Biochemist: What are the two sequences?

Structural biologist: The target is glucose-6-phosphate isomerase from an Erysipelotrichaceae bacterium: MGKLHPLRRNMINPSRATYDILQGTLNGKDNEVTKVQRTISNTLRMYANTEGIDQDVLDQINYRVEVFKVDENEGGLQFGTSYLYPGTINGEYFMTKGHYHAIANRTEFYLCLKGEGLLLLMDRDRHWWTEEVEPNSLHYIQGNVAHRLINTSSEILTVLACWNSDAGHDYASIEEEGFSVRYFKIDGEPTPVEQG

The starting design is a 91-residue minibinder: RKRFKIEIRPDDDDDADDDDLTFSAESLRNVLFDLLSEDGREELEEMIENGETLTAADAQALLDDANDDVDDQTLEYSAGGLTLYIEVYDD

Folding the sequences together gives this model.
Amino acid sequence: MGKLHPLRRNMINPSRATYDILQGTLNGKDNEVTKVQRTISNTLRMYANTEGIDQDVLDQINYRVEVFKVDENEGGLQFGTSYLYPGTINGEYFMTKGHYHAIANRTEFYLCLKGEGLLLLMDRDRHWWTEEVEPNSLHYIQGNVAHRLINTSSEILTVLACWNSDAGHDYASIEEEGFSVRYFKIDGEPTPVEQG
Amino acid sequence: RKRFKIEIRPDDDDDADDDDLTFSAESLRNVLFDLLSEDGREELEEMIENGETLTAADAQALLDDANDDVDDQTLEYSAGGLTLYIEVYDD
């Protein structure tokens, strides 16, 4: 008796998660969700000006992610929820690190559940654009497009993501050059400042 | 330059720092793959095929061959009544 997928059945024996759409929370069984957290201390080098930052700010959560990984095979999908906290670092809004996918043609969807902000996008030629992120906004992120969330509000920006399991992350390109624009709160308004 | 601090604790009581607690290598695939180098991933796959289990020290040894691109972060993963804690930081 030939089994076509004995490894796949073993590799995809996941539990199920529950998604609370109204609260924007991903609720898995306790043992099926990976929780990742980054404080401002962890992310400080992402920000343009880090002078004079109090320890109370350094201890704040920049963002956290809850991931429900179900299917690691090619063609599989993963789910996660990003929680990007509100605040500024010397005027620059809290943001996620940002990345390209390691496999260029892999894509991702974002669905905003709560809060508001911007989805900053940049192609390989460093042309940038934004999409407004607000409850129920749905964003398709093409391959070869770097993406970063920016929280321009006073509430936690909660975004569901779904991506190809084999997409990977190319952080190095962003770490070397960053995005071509940064967003600052100037006179109470989100203001793009192009990088020189 | 990346360093890792790894602990495994029972979920229902603080029997902290029990070095004998284990996860199956298979259960840790999803949480460790992104932290590991390609060589480390191959090693983990072999451990999975062999049905091996990992203590915190075993996970530490795998992460000595880590992916240097990993962000500073804290990570928690729970399964089988246990929670794995990983802190990633720069020296």
């Amino acid at each position: 008796m030939g089994k076509l997928h004995p490894l796949r059945r073993n590799m995809i024996n996941p539990s199920r998660a529950t998604y609370d759409i109204l609260q924007g929370t991903l609720n898995g069984k306790d043992n099926e969700v990976t929780k990742v957290q980054r404080t401002i201390s962890n992310t400080l080098r992402m920000y343009a000006n880090t002078e004079g930052i109090d320890q109370d700010v350094l201890d704040q959560i920049n963002y956290r992610v809850e991931v429900f990984k179900v299917d690691e095979n090619e063609g599989g999908l993963q789910f996660g929820t990003s929680y990007l906290y509100p605040g500024t670092i010397n005027g620059e809004y809290f943001m996620t690190k940002g990345h390209y996918h390691a496999i260029a043609n892999r894509t991702e969807f974002y669905l905003c559940l709560k809060g508001e902000g911007l989805l900053l996008l940049m192609d390989r030629d460093r042309h940038w654009w934004t999409e407004e992120v607000e409850p129920n906004s749905l964003h398709y992120i093409q391959g070869n497009v770097a993406h970063r969330l920016i929280n321009t509000s006073s509430e936690i920006l909660t975004v569901l993501a779904c991506w190809n399991s084999d997409a990977g992350h190319d952080y190095a390109s962003i770490e070397e050059e960053g995005f071509s624009v940064r967003y600052f709160k100037i006179d109470g308004e989100p203001t793009p400042v192009e990088q020189g | 330059r990346k360093r890792f601090k790894i602990e495994i604790r029972p979920d229902d009581d603080d029997d902290a720092d029990d070095d004998d607690l284990t996860f199956s290598a298979e259960s840790l695939r999803n949480v460790l793959f992104d932290l590991l180098s390609e060589d480390g991933r191959e090693e983990l796959e072999e451990m999975i095929e062999n049905g091996e289990t990992l203590t915190a020290a075993d996970a530490q040894a795998l992460l000595d061959d880590a992916n240097d691109d990993v962000d500073d972060q804290t990570l928690e993963y729970s399964a089988g009544g246990l929670t794995l804690y990983i802190e990633v930081y720069d020296d």

Biochemist: And the site?

Structural biologist: The binder's second strand pairs with the target strand running from Val33 to Thr39. The preceding binder loop sits by the target's Arg38, Asn42 and Lys97, and its first helix meets the target's Lys69 and Glu72. All structures and binding outcomes here are computed, and none has been measured.

Biochemist: Binder Glu26, in that helix, has no steady target contact. What happens to affinity with Glu26 to Phe?

Structural biologist: Predicted affinity holds steady. Phe26 reaches target Met11, but a hydrogen bond from binder Asn30 to target Lys69 goes, so gains and losses may cancel. The parent sequence, our best so far, stays.

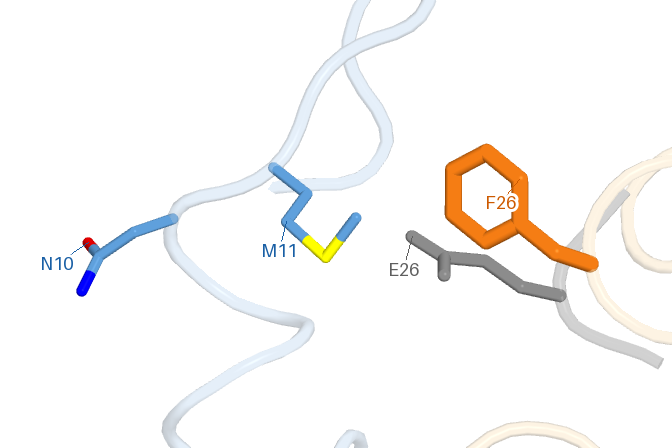
Glu26 to Phe near target Asn10 and Met11, with the old side chain gray, the new one orange and target residues blue. The close-ups each come from a single predicted structure, whose polar contacts are dashed; the text follows the consensus of the predictions, so the two can differ.

Biochemist: In the strand, Gln73 lies against target Val36 and Arg38, and Glu76 pairs its backbone with target Lys35. Gln73 to Leu with Glu76 to Arg: good idea or bad?

Structural biologist: Bad; predicted binding drops sharply, and no reliable pose emerges. Arginine near that lysine might be repelled, but either replacement could be responsible.

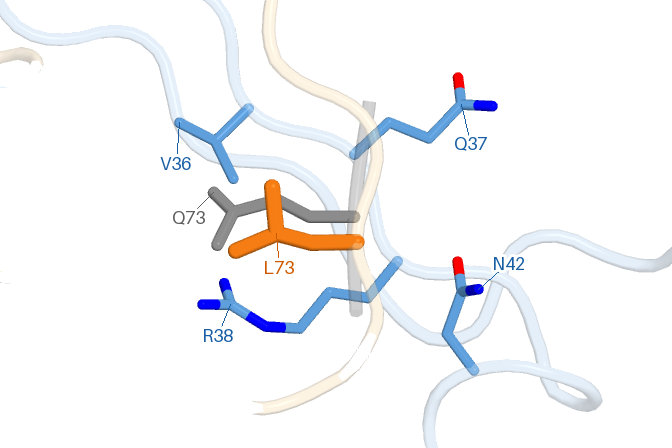
Gln73 to Leu, with target Val36, Gln37, Arg38 and Asn42.

Biochemist: Loop residue Asp11 makes no steady contact, and strand residue Tyr77 grazes target Asn31, Val33 and Thr34. With Asp11 to Asn and Tyr77 to Phe, does the design bind less well?

Structural biologist: No, it is predicted to bind better, and becomes the parent sequence. Asn11 stays clear of the target, while Phe77 rests on target Glu32 and binder Glu76 on target Lys35. Losing the hydroxyl may help the ring settle, though neither replacement is tested alone.

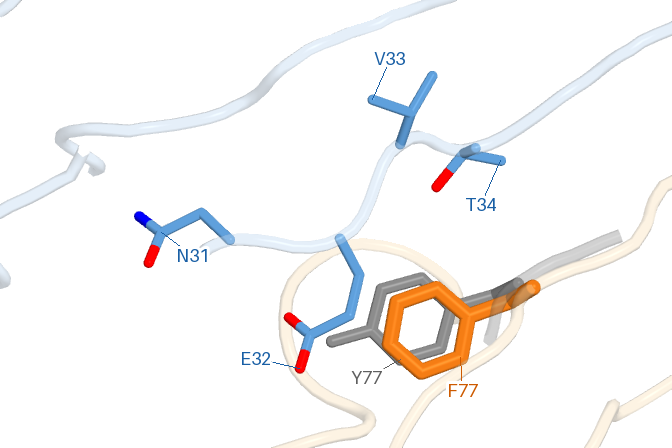
Tyr77 to Phe, with target Asn31 through Thr34.

Biochemist: Gln73 and Leu75 both touch target Val36. Is Gln73 to Met with Leu75 to Phe likely to make the binder stickier?

Structural biologist: No, it is expected to be less sticky. Both keep their predecessors' partners, so the contacts don't explain the drop.

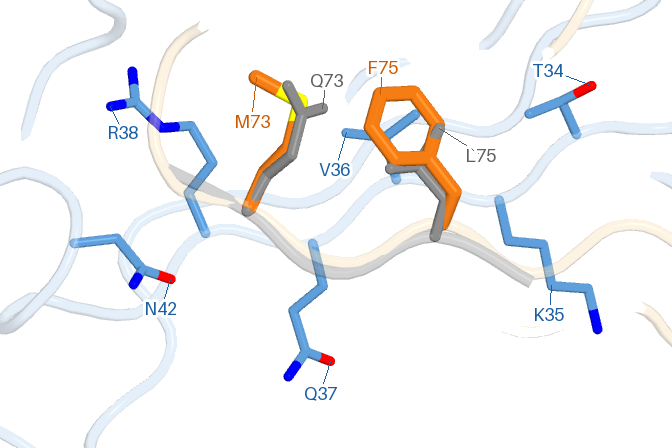
Gln73 to Met and Leu75 to Phe, with target Thr34 through Arg38 and Asn42.

Biochemist: Loop residue Asp72 touches target Asn42 and makes a backbone hydrogen bond to target Arg38. True or false: Asp72 to Leu weakens binding.

Structural biologist: False; predicted binding becomes far stronger, and this is the new parent sequence. Leu72 nestles against target Val36 and Arg38, and binder Asp71 takes over the backbone hydrogen bond. Binder Gln73 leaves Val36 and hydrogen-bonds to target Gln37, including backbone to backbone. Leucine seems to cover a nonpolar patch and let the strand pairing extend.

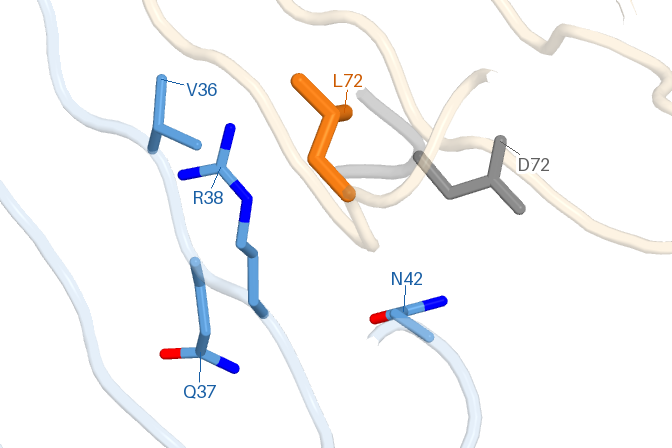
Asp72 to Leu, with target Val36, Gln37, Arg38 and Asn42.

Biochemist: Gln73 now engages target Gln37, Thr39 and Asn42, while Ile8, in the first strand, has no steady partner. What do Ile8 to Met and Gln73 to Gly do to affinity?

Structural biologist: Predicted affinity falls. Met8 makes no steady contact either, and Gly73 only skims the target. The lost hydrogen bonds are a plausible cause, though Met8 could contribute.

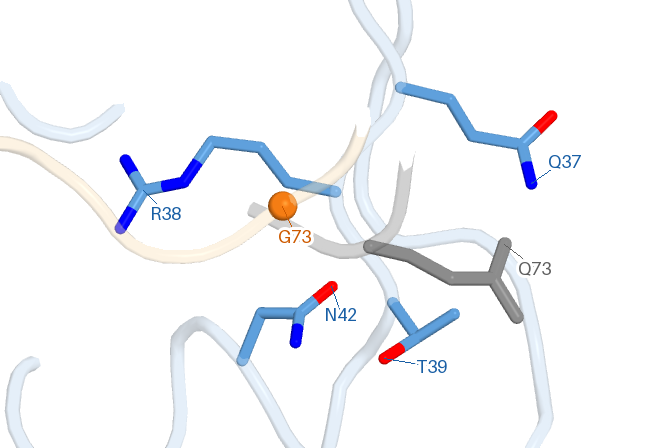
Gln73 to Gly, with target Gln37, Arg38, Thr39 and Asn42.

Biochemist: Leu75 sits against target Thr34 and Val36. Is Leu75 to Tyr a good idea?

Structural biologist: A bad one by the predictions: binding drops steeply, with no dependable placement for the binder. An aromatic ring may be too bulky here, which also fits the earlier Phe75 design.

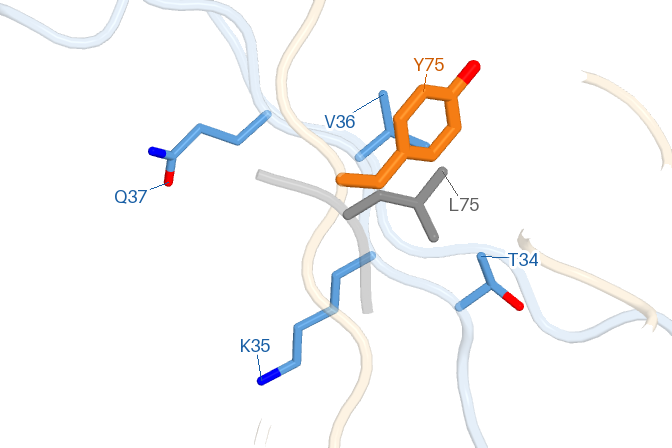
Leu75 to Tyr, with target Thr34 through Gln37.

Biochemist: Next door, Thr74 pairs its backbone with target Gln37. With Thr74 to Ile and Leu75 to Val, does the design bind less well than the parent sequence?

Structural biologist: Yes, less well in the model. Ile74 keeps the pairing and leans on target Gln37, while Val75 keeps target Val36 but loses Thr34. This design alone can't separate their effects.

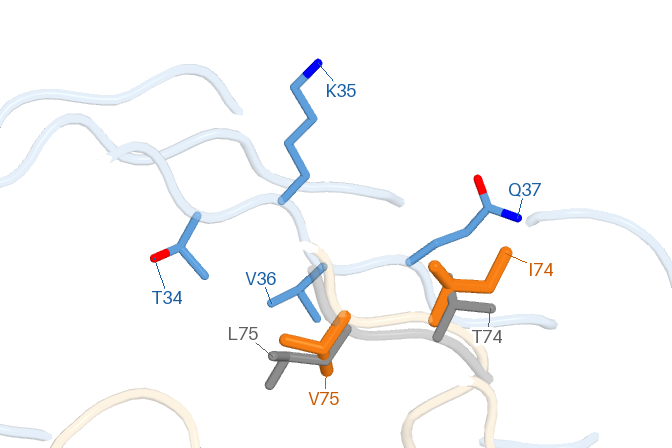
Thr74 to Ile and Leu75 to Val, with target Thr34 through Gln37.

Biochemist: Ser78 pairs its backbone with target Val33. Would Ser78 to Pro make the binder stickier?

Structural biologist: No, less sticky by prediction. Pro78 touches target Glu32, Val33 and Thr34, but the backbone hydrogen bond disappears. Proline has no amide hydrogen to donate and probably disrupts the pairing.

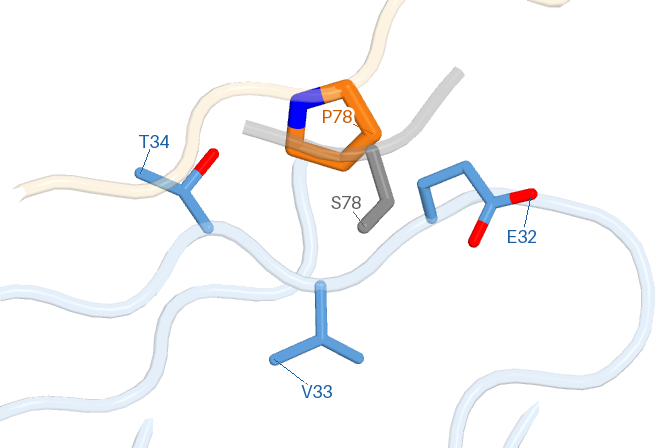
Ser78 to Pro, with target Glu32, Val33 and Thr34.

Biochemist: Gln73 and Thr74 both bond to target Gln37. True or false: combining Gln73 to Gly and Thr74 to Ile gives a weaker binder.

Structural biologist: True, it is predicted to be far weaker. Ile74 stays paired, but Gly73 loses glutamine's hydrogen bonds, and binder Leu72 slips off target Val36. Both replacements appear in earlier, milder setbacks, so their costs may add up.

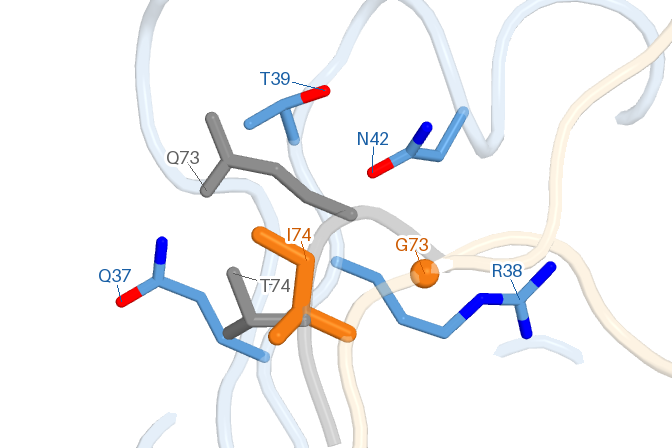
Gln73 to Gly and Thr74 to Ile, with target Gln37, Arg38, Thr39 and Asn42.

Biochemist: What happens with just Gln73 to Ile, at that contact with target Gln37, Thr39 and Asn42?

Structural biologist: Computed affinity falls a long way. Ile73 lies on target Val36 and Arg38 without those hydrogen bonds, Leu72 loses Val36, and Ser78 comes unpaired. Isoleucine may compete for the patch that Leu72 covers.

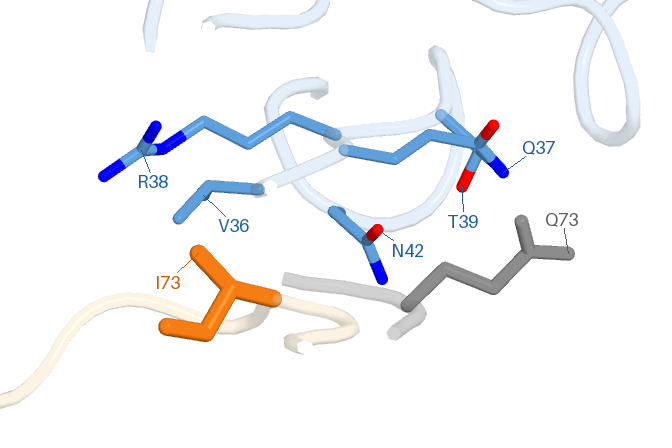
Gln73 to Ile, with target Val36 through Thr39 and Asn42.

Biochemist: Loop residue Asp71 forms salt bridges with target Arg38 and Lys97, and Ser78 pairs with target Val33. Asp71 to Thr with Ser78 to Gly: good or bad?

Structural biologist: Bad; predicted binding drops heavily, leaving no trustworthy pose. Threonine can't form salt bridges and glycine may loosen the strand, so either could matter.

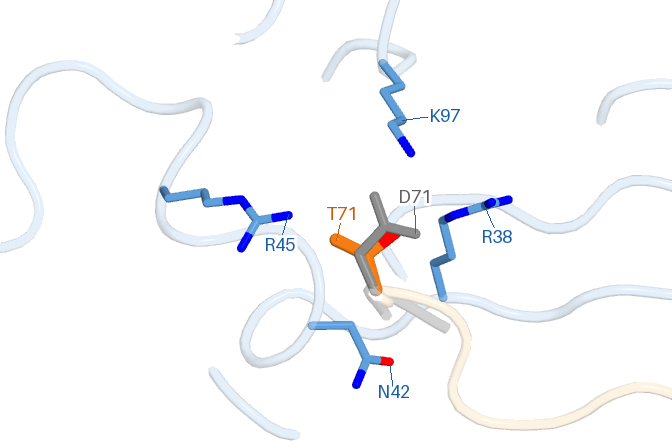
Asp71 to Thr, laid onto the parent's pose, with target Arg38, Asn42, Arg45 and Lys97.

Biochemist: Leu72 covers target Val36 and Arg38, and strand residue Ala79 touches target Glu32. With Leu72 to Asp and Ala79 to Tyr, does it bind less well?

Structural biologist: Yes, much less well, as modelled. Asp72 resumes its starting contacts, binder Gln73 loses its bonds to target Gln37, and Tyr79 merely brushes target Asp30. That largely undoes the leucine's rearrangement, though Tyr79 may share the blame.

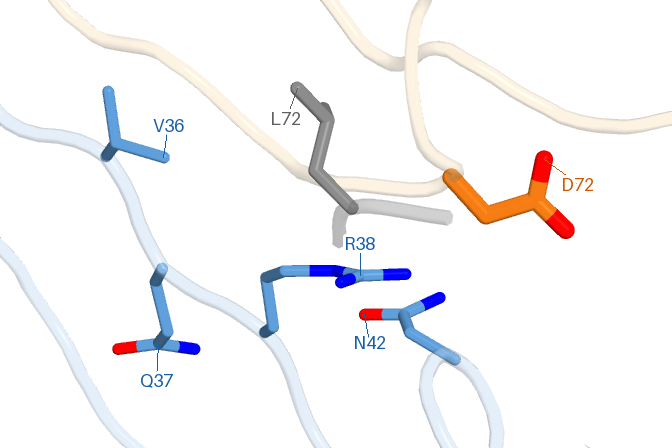
Leu72 to Asp, with target Val36, Gln37, Arg38 and Asn42.

Biochemist: Helix residue Asn30 now only grazes target Lys69 and Glu72, while Gln73 holds target Gln37. Is Asn30 to Phe with Gln73 to Arg likely to be stickier?

Structural biologist: No, it is expected to be far less sticky. The binder shifts, and neither new residue finds a steady partner. Repulsion between Arg73 and target Arg38 is one possibility, but Phe30 arrives with it.

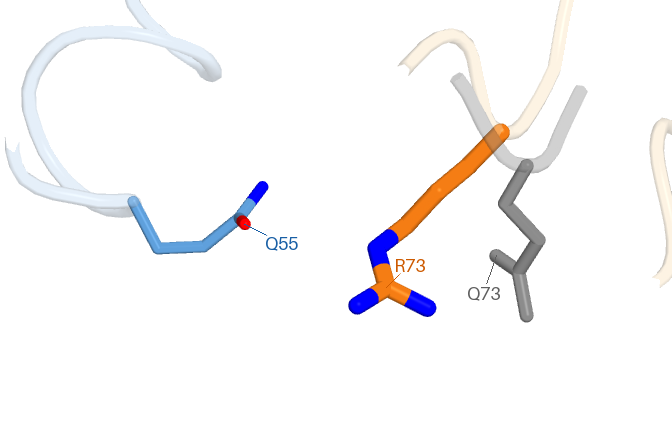
Gln73 to Arg, with the old binder laid onto the new pose, and target Gln55.

Biochemist: Loop residue Asp69 forms a salt bridge with target Arg45 but lies near the like-charged target Glu175. True or false: Asp69 to Gln weakens binding.

Structural biologist: True; predicted binding is much weaker, and the binder's position becomes uncertain. The salt bridge apparently outweighs any repulsion that a neutral residue would relieve.

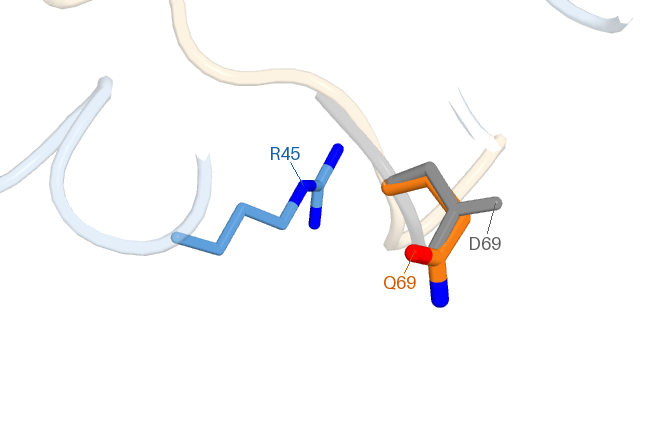
Asp69 to Gln, laid onto the parent's pose, with target Arg45.

Biochemist: What happens with Asp71 to Glu, where the aspartate bridges target Arg38 and Lys97?

Structural biologist: Predicted affinity falls steeply. Glu71 keeps the salt bridge to Lys97 but loses both bonds to Arg38. The charge is unchanged, so the extra methylene probably spoils the geometry.

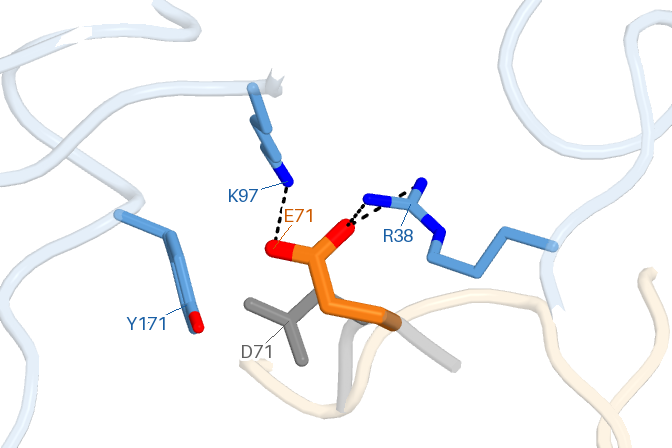
Asp71 to Glu, with the old binder laid onto the new pose, and target Arg38, Lys97 and Tyr171.

Biochemist: Back to Leu75, against target Thr34 and Val36. Leu75 to Val alone: good idea or bad?

Structural biologist: Neither, really. Predicted binding holds steady, and the parent sequence stays. Val75 touches only target Val36, which seems sufficient. That points to Ile74 as the likelier problem in their earlier combination.

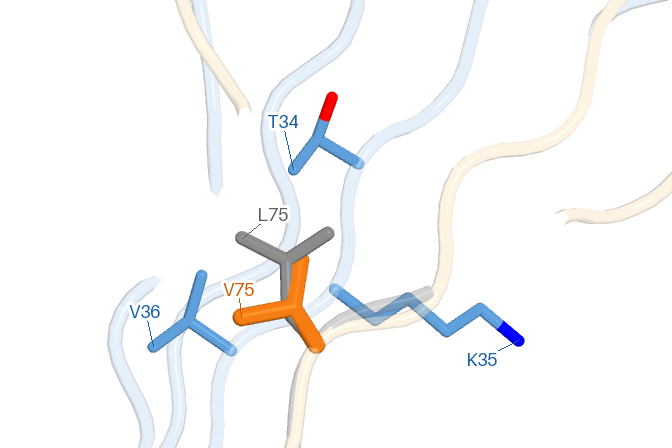
Leu75 to Val, with target Thr34, Lys35 and Val36.

Biochemist: Phe77 rests on target Glu32. Does the Phe77 to Glu design bind less well?

Structural biologist: Yes, far less well by prediction, with no credible pose. It trades a packing ring for a negative charge beside another, which plausibly pushes the strands apart.

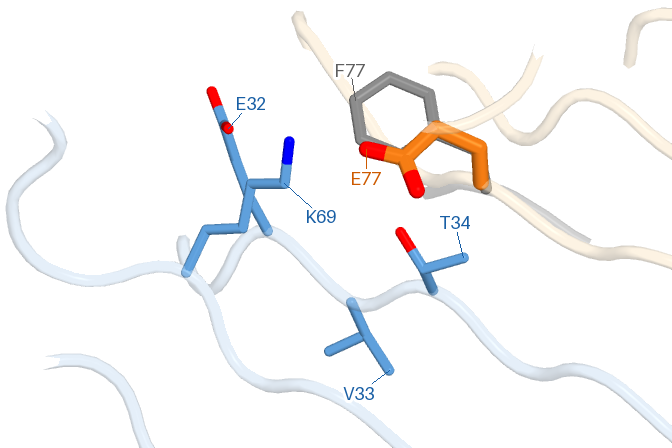
Phe77 to Glu, laid onto the parent's pose, with target Glu32, Val33, Thr34 and Lys69.

Biochemist: Which design is best overall?

Structural biologist: The one carrying Asp11 to Asn, Asp72 to Leu and Tyr77 to Phe. It is predicted to bind far better than the start, with a confidently modelled interface: RKRFKIEIRPNDDDDADDDDLTFSAESLRNVLFDLLSEDGREELEEMIENGETLTAADAQALLDDANDDVDLQTLEFSAGGLTLYIEVYDD

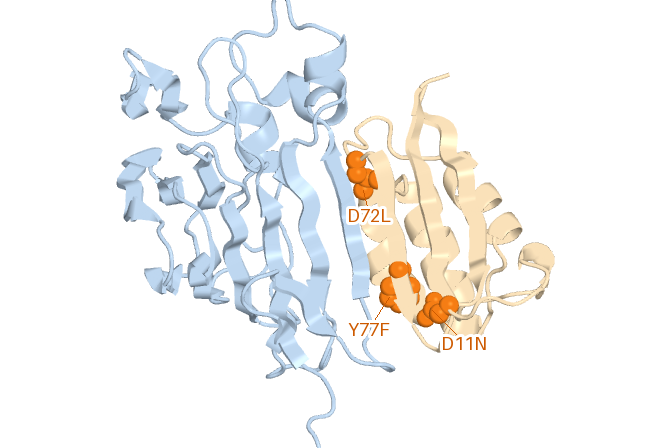
The final complex, with the target pale blue, the binder pale orange and side chains differing from the start as orange spheres.

Biochemist: So what does this target want from a binder?

Structural biologist: The predictions favor a strand paired through binder positions 73, 74, 76 and 78 with target Gln37, Lys35 and Val33, anchored by an acidic loop. That loop wants Asp69 for target Arg45, Asp71 for target Arg38 and Lys97, and nonpolar Leu72 over target Val36 and Arg38. Along the strand, they favor hydrogen-bonding Gln73, probably Thr74, an aliphatic leucine or valine at 75, and Phe77 against target Glu32. They disfavor neutralizing Asp69, lengthening Asp71, replacing Gln73, an aromatic ring at 75, a negative charge at 77 and proline at 78.